Mutating a minibinder against the KH domain of ribosomal protein uS3

The binder covered a largely hydrophobic surface where helices meet beta strands, with charged side chains around the rim. That surface belongs to the type-2 KH domain of small ribosomal subunit protein uS3 from Alteracholeplasma palmae.

Target sequence: IRKYLNKVYKKAGVSQIEIERLKGKAKDRIKVTLYTAKPGIVIGRDGETRNKAVSELEYLTKKEIVFNVVEVK

Starting binder, 77 residues: SREDLLAYIARTAKEIGLTKEEYDQIVSVVEADDEDMPEKLASILGKILEARDGDDEVQGKLIIMLATIRVHREASN

A model of the two together, with the target as the first chain:
């Protein structure tokens, strides 16, 4: 679990990124939780931006990606 | 792989229209991969985000790039 970088993320609003490595049944899994005040710009229309990020991360890491976006106020 | 990550950063930087200076700063921090890389990266990207205040599409892609770099680093350990 990573500590967050609060002062960097004012109006765009990312307060924390949590990354957890998990053993999967068939392959390793990475759970990513992005805490943001603006979840819509990260998720994108119909989840497009998040889905693309998952695809790119799976290619880059060769692991299954669970990508969660959590709204913070 | 690191080569694939750097290709991703180059692709995204061009898509968003980052300046050469902004792009070079990101790559320099990623290639150095020091213990404080997350803090250095967040500082650089924070400044870029402030420069693009009001451009939601660019800001979203920058936030995703930060998360991607961080996840790639953790996956490599």
């Amino acid at each position: 679990i990573r500590k967050y970088l609060n002062k960097v993320y004012k109006k765009a609003g990312v307060s924390q990124i949590e990354i957890e490595r998990l053993k999967g049944k068939a392959k390793d899994r990475i759970k990513v939780t992005l805490y943001t005040a603006k979840p819509g710009i990260v998720i994108g229309r119909d989840g497009e931006t998040r889905n693309k990020a998952v695809s790119e991360l799976e290619y880059l890491t060769k692991k299954e990606i669970v990508f969660n976006v959590v709204e913070v106020k | 792989s690191r080569e694939d990550l750097l290709a991703y950063i180059a692709r995204t930087a061009k898509e968003i229209g980052l300046t050469k200076e902004e792009y070079d700063q990101i790559v320099s921090v990623v290639e150095a991969d020091d213990e404080d890389m997350p803090e250095k990266l967040a500082s650089i990207l924070g400044k870029i985000l402030e420069a693009r205040d009001g451009d939601d599409e660019v800001q979203g892609k920058l936030i995703i790039m930060l998360a991607t770099i961080r996840v790639h680093r953790e996956a490599s350990n």

Every structure and binding outcome here came from computation, not measurement.

The binder's fourth helix made most of the contacts, with Ile63, Ile64, Leu66, Thr68 and Val71 against the target's nonpolar side chains. Each mutant was compared with the parent, meaning the best design so far. Mutations always refer to the binder.

The first mutant combined E15R, D53N, I63S and A75L, which did not appreciably alter predicted affinity. Ser63 traded packing on the target's Val14, Leu34 and Val42 for a hydrogen bond to Ser15, while Leu75 reached more of the target than alanine had. Arg15 paired with target Glu56 but sat near the like-charged Lys52, and Asn53 made no lasting contact. Gains and losses may have cancelled, and the parent stayed.

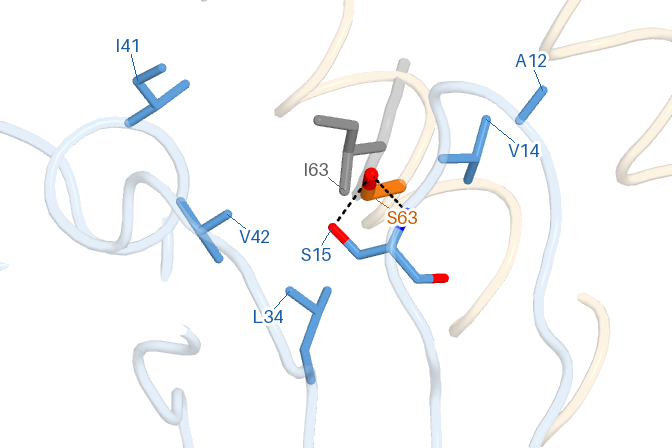
I63S, with the old side chain in gray, the new one in orange, and target residues including Val14, Ser15 and Leu34 in blue. Throughout, dashed lines are the polar contacts of just the one model drawn; the text counts only contacts that most of the models share.

Engagement of the target by the D4E, D56E, I63T and N77Q mutant was predicted to persist about unchanged. Glu4 added a salt bridge to target Lys62, Glu56 and Thr63 kept their predecessors' partners, and Gln77 lost a backbone hydrogen bond to target Arg21. None was carried forward.

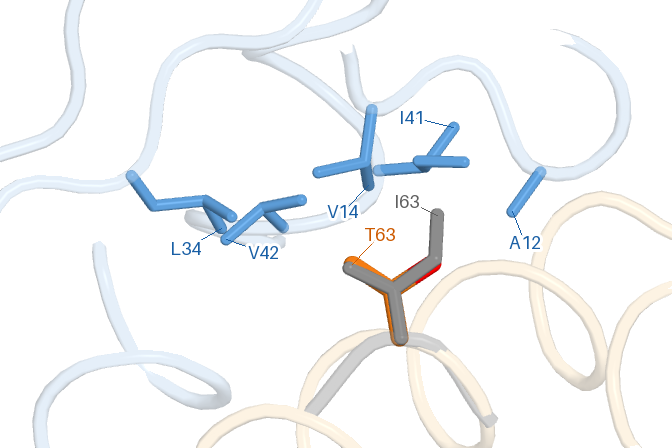
I63T beside target Val14, Leu34 and Val42.

Next modeled was M65L, which appeared to leave binding unaffected. Neither methionine nor leucine made a steady contact with the target, which probably explains the indifference.

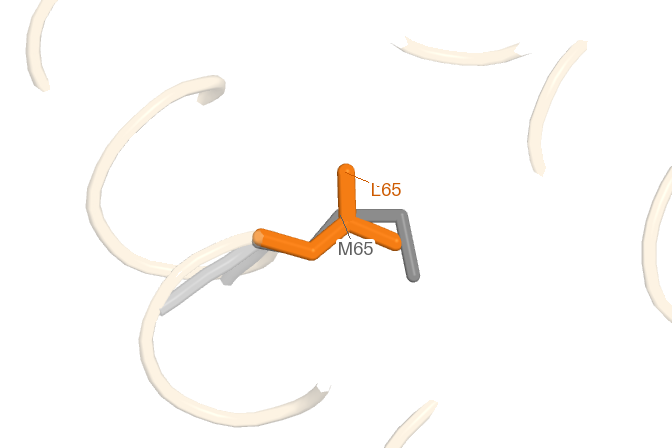
M65L, with no target residue near enough to draw.

With S1D, L66Y, V71W and N77Q, the binder was predicted to grip the target far worse. It could no longer be placed reliably, so there were no new contacts to inspect. Val71 had nestled among the target's Ile19, Ile30, Val32 and Leu57, where tryptophan may not fit, though Tyr66 or Asp1 could share the blame.

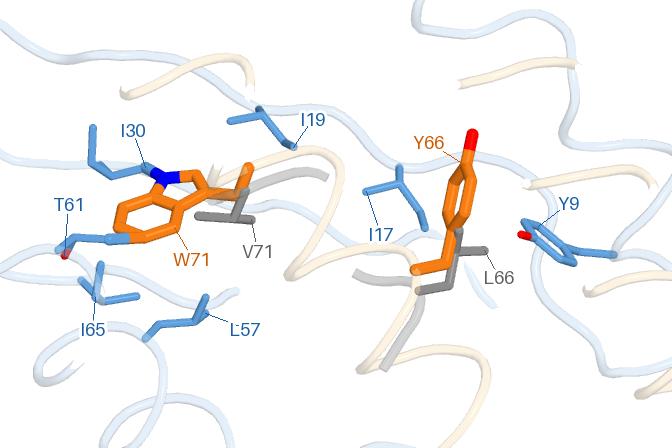
V71W and L66Y among target Tyr9, Ile17, Ile19, Ile30 and Leu57.

The model estimated that D4M, G60Y, A67V and T68M together greatly diminished binding, and it gave no trustworthy arrangement of the complex. In the parent, Gly60 lay by target Ile41, Ala67 by Ile17 and Phe67, and Thr68 on Leu57. Enlarging all three could have pushed the helix off the surface.

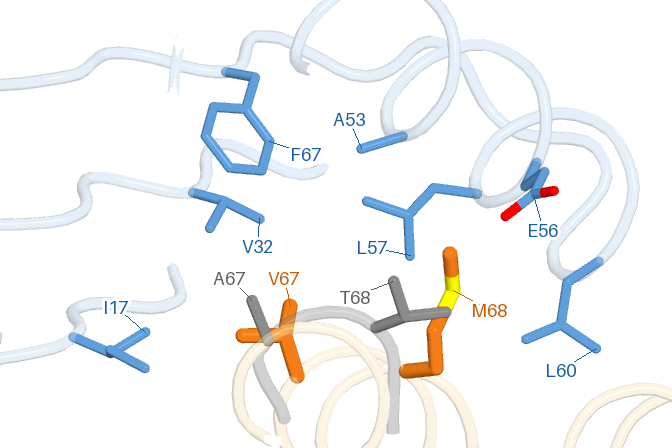
T68M and A67V near target Ile17, Leu57 and Phe67.

On its own, the I63T change left predicted affinity about where it was. Threonine, branched like isoleucine but smaller and more polar, still rested on the target's Val14 and Leu34. Losing Val42 apparently cost little.

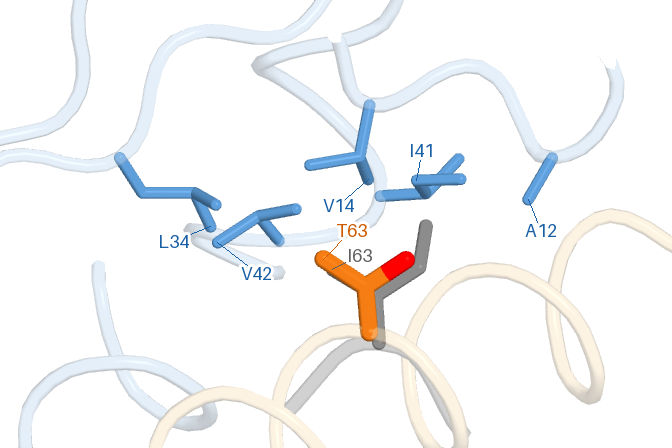
I63T with target Val14, Leu34, Ile41 and Val42.

For the A67Q mutant, computed engagement waned sharply, and no dependable bound position emerged. Alanine had only grazed the target's Ile17 and Phe67, but light contact need not mean spare room. Glutamine was probably too long, and its amide costly to bury among hydrophobic residues.

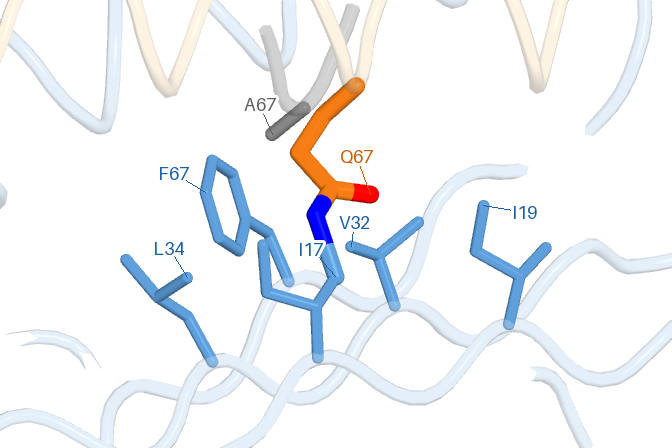
A67Q facing target Ile17, Val32, Leu34 and Phe67.

Another mutant carried D4Y, L5Y, R11N and I64H, and in the model it appeared to impair binding severely. Its placement was uncertain. Ile64 had sat against the target's Val42 and Ala53, a plausible bad spot for a polar ring, but the three mutations in the first helix were not tested separately.

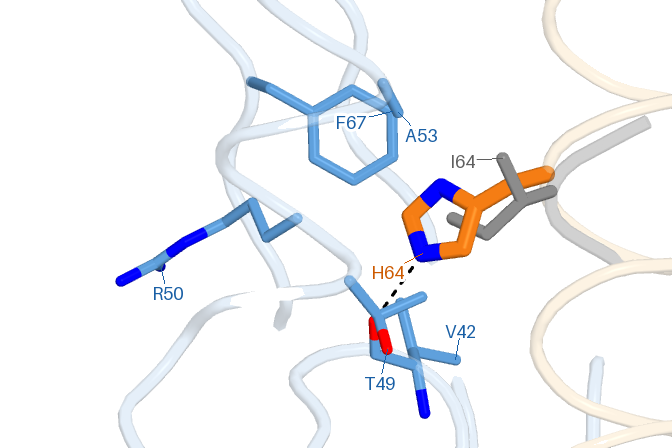
I64H near target Val42, Ala53 and Phe67.

With Y8K, D56F, I63Y and A75D, the expected grip was much weaker, and the binder found no convincing position. The mutations removed a ring from target Glu56, put bulky aromatics by Ile41 and Val42, and set a charge against Thr61. Any of these could have contributed.

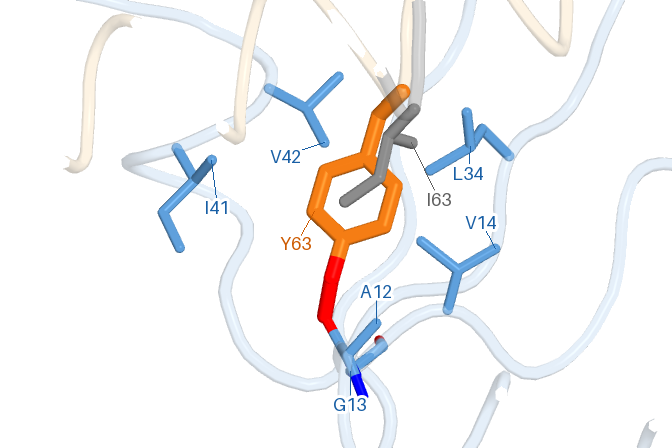
I63Y alongside target Val14, Leu34, Ile41 and Val42.

The model estimated that I63Y alone did not noticeably change binding. Tyrosine left the target's Leu34 and Val42 to lie on Gly13, Val14 and Ile41, apparently finding room there. This mutation by itself therefore could not account for the previous loss.

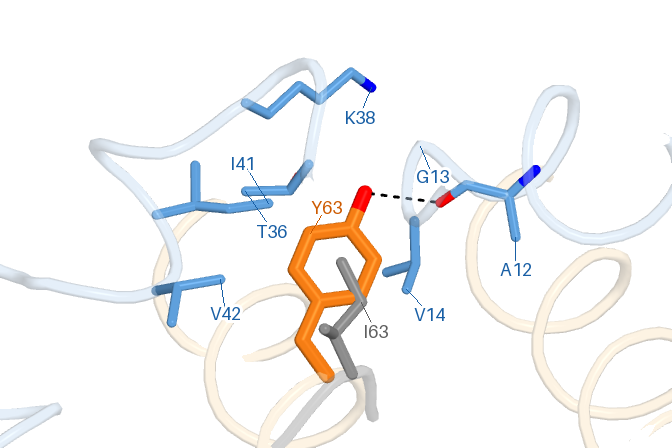
I63Y with target Gly13, Val14 and Ile41.

In the binder's first helix, L5V made no real difference to predicted affinity. Both side chains merely brushed target Leu60, so there was presumably little to lose.

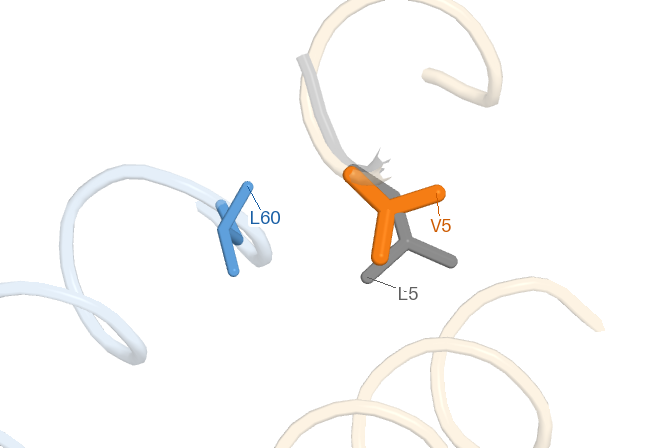
L5V next to target Leu60.

Modeled engagement by the I63F mutant held about steady. Phenylalanine kept the target's Leu34 and Val42, left Val14, and spread onto Ser15, Ile17, Tyr35 and Thr36, while binder Glu74 lost its salt bridge to target Arg2. The contacts did not make clear why the wider footprint brought no gain.

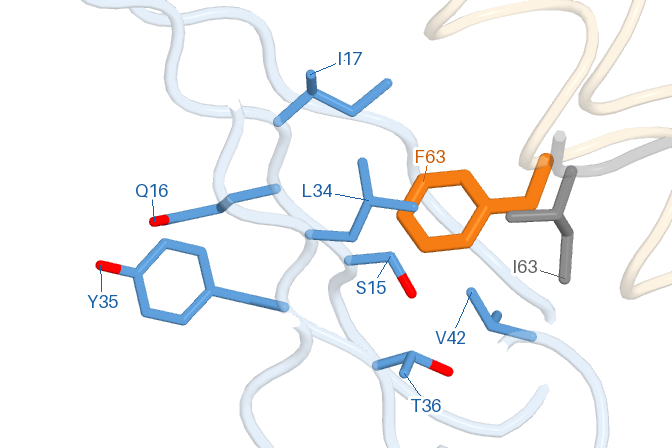
I63F among target Ser15, Ile17, Leu34, Tyr35, Thr36 and Val42.

When N77S was modeled, binding appeared essentially unaffected. Serine kept the backbone hydrogen bond to target Arg21 and added another hydrogen bond to it. At a chain end, such bonds compete with water and may be worth little.

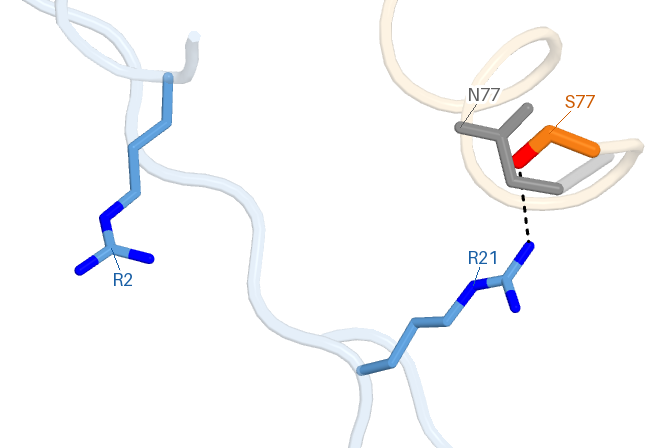
N77S near target Arg2 and Arg21.

With N77Q, the predicted grip was about the same. Glutamine gave up the backbone hydrogen bond and only skimmed the target's Arg2 and Arg21, suggesting that the bond was dispensable. The starting design remained the parent.

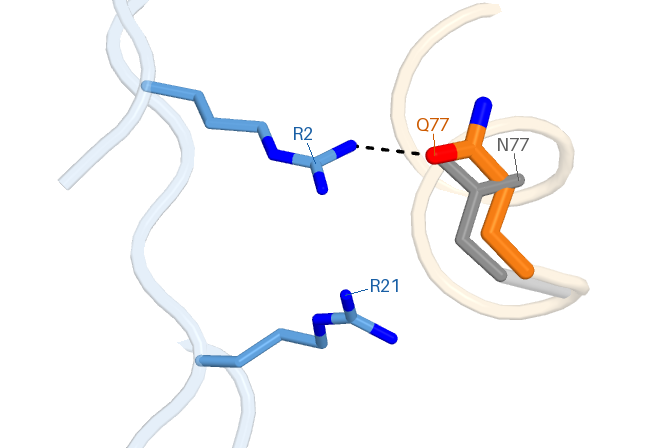
N77Q near target Arg2 and Arg21.

The model estimated that D53I, L66R, A67T and H72L together boosted binding, and this mutant became the parent. Arg66 left target Tyr9 but lay along Val14 and Ile17 and hydrogen bonded to the Ser15 backbone, as suits a long side chain with a polar tip. Thr67 settled onto the target's Ile17 and Phe67, perhaps filling space that alanine had left. Leu72 kept target Leu60 and added Thr61, while Ile53 had no stable partner. No single mutation could be given the credit.

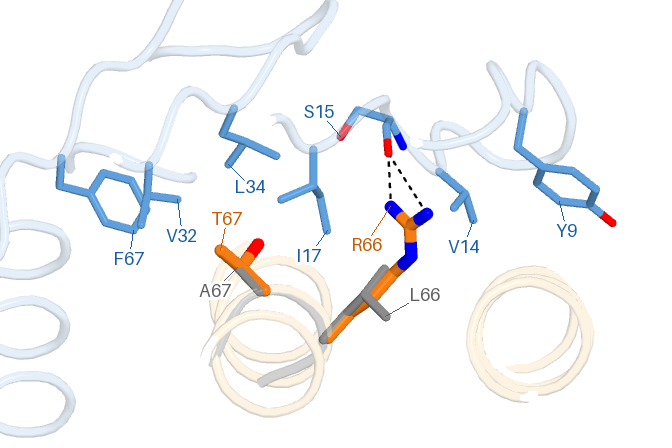
L66R and A67T with target Val14, Ser15, Ile17 and Phe67.

Within this new parent, T68S increased predicted affinity and was kept. Serine touched target Leu57 just as threonine had, but binder Leu72 now reached Leu57 too, and binder Asp4 met target Leu60. Removing a methyl group may have let the helix reseat, although binder contacts with the target's Val14 and Ile19 thinned.

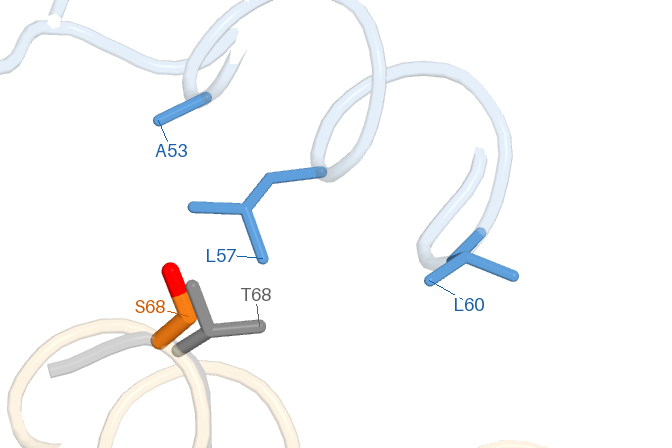
T68S beside target Ala53, Leu57 and Leu60.

The best design thus carried D53I, L66R, A67T, T68S and H72L. It was predicted to bind far better than the start, with a confidently modeled interface.

Final sequence: SREDLLAYIARTAKEIGLTKEEYDQIVSVVEADDEDMPEKLASILGKILEARIGDDEVQGKLIIMRTSIRVLREASN

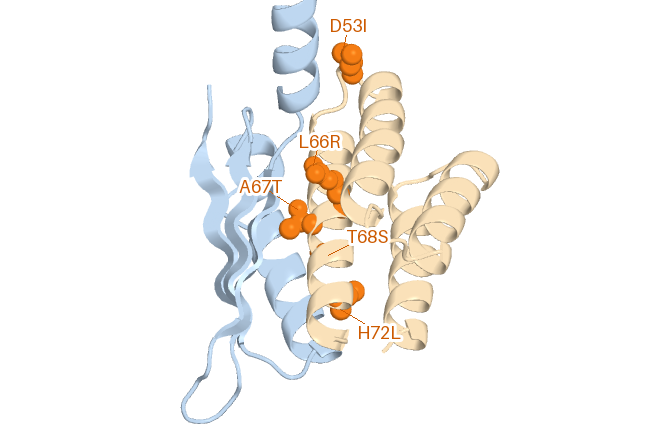
The final complex, with the target in pale blue, the binder in pale orange and the mutated side chains as orange spheres.

Overall, the predictions favored a closely fitted helix with moderately sized hydrophobic side chains: binder Ile64 against the target's Val42, Ala53 and Phe67, Val71 against Ile30, Val32 and Leu57, and Leu72 against Leu57 and Leu60. Between these they favored small residues, threonine at 67 and serine at 68. Arginine at 66 offered both packing and a backbone hydrogen bond, though it was only tested together with Ile53, Thr67 and Leu72. Position 63 accepted small or aromatic side chains without benefit, and extra polar contacts at the rim brought no evident gain. The clearest thing to avoid was a long polar side chain at 67. Added bulk at 60, 68 or 71 and histidine at 64 also looked risky, but that evidence came only from combined mutations.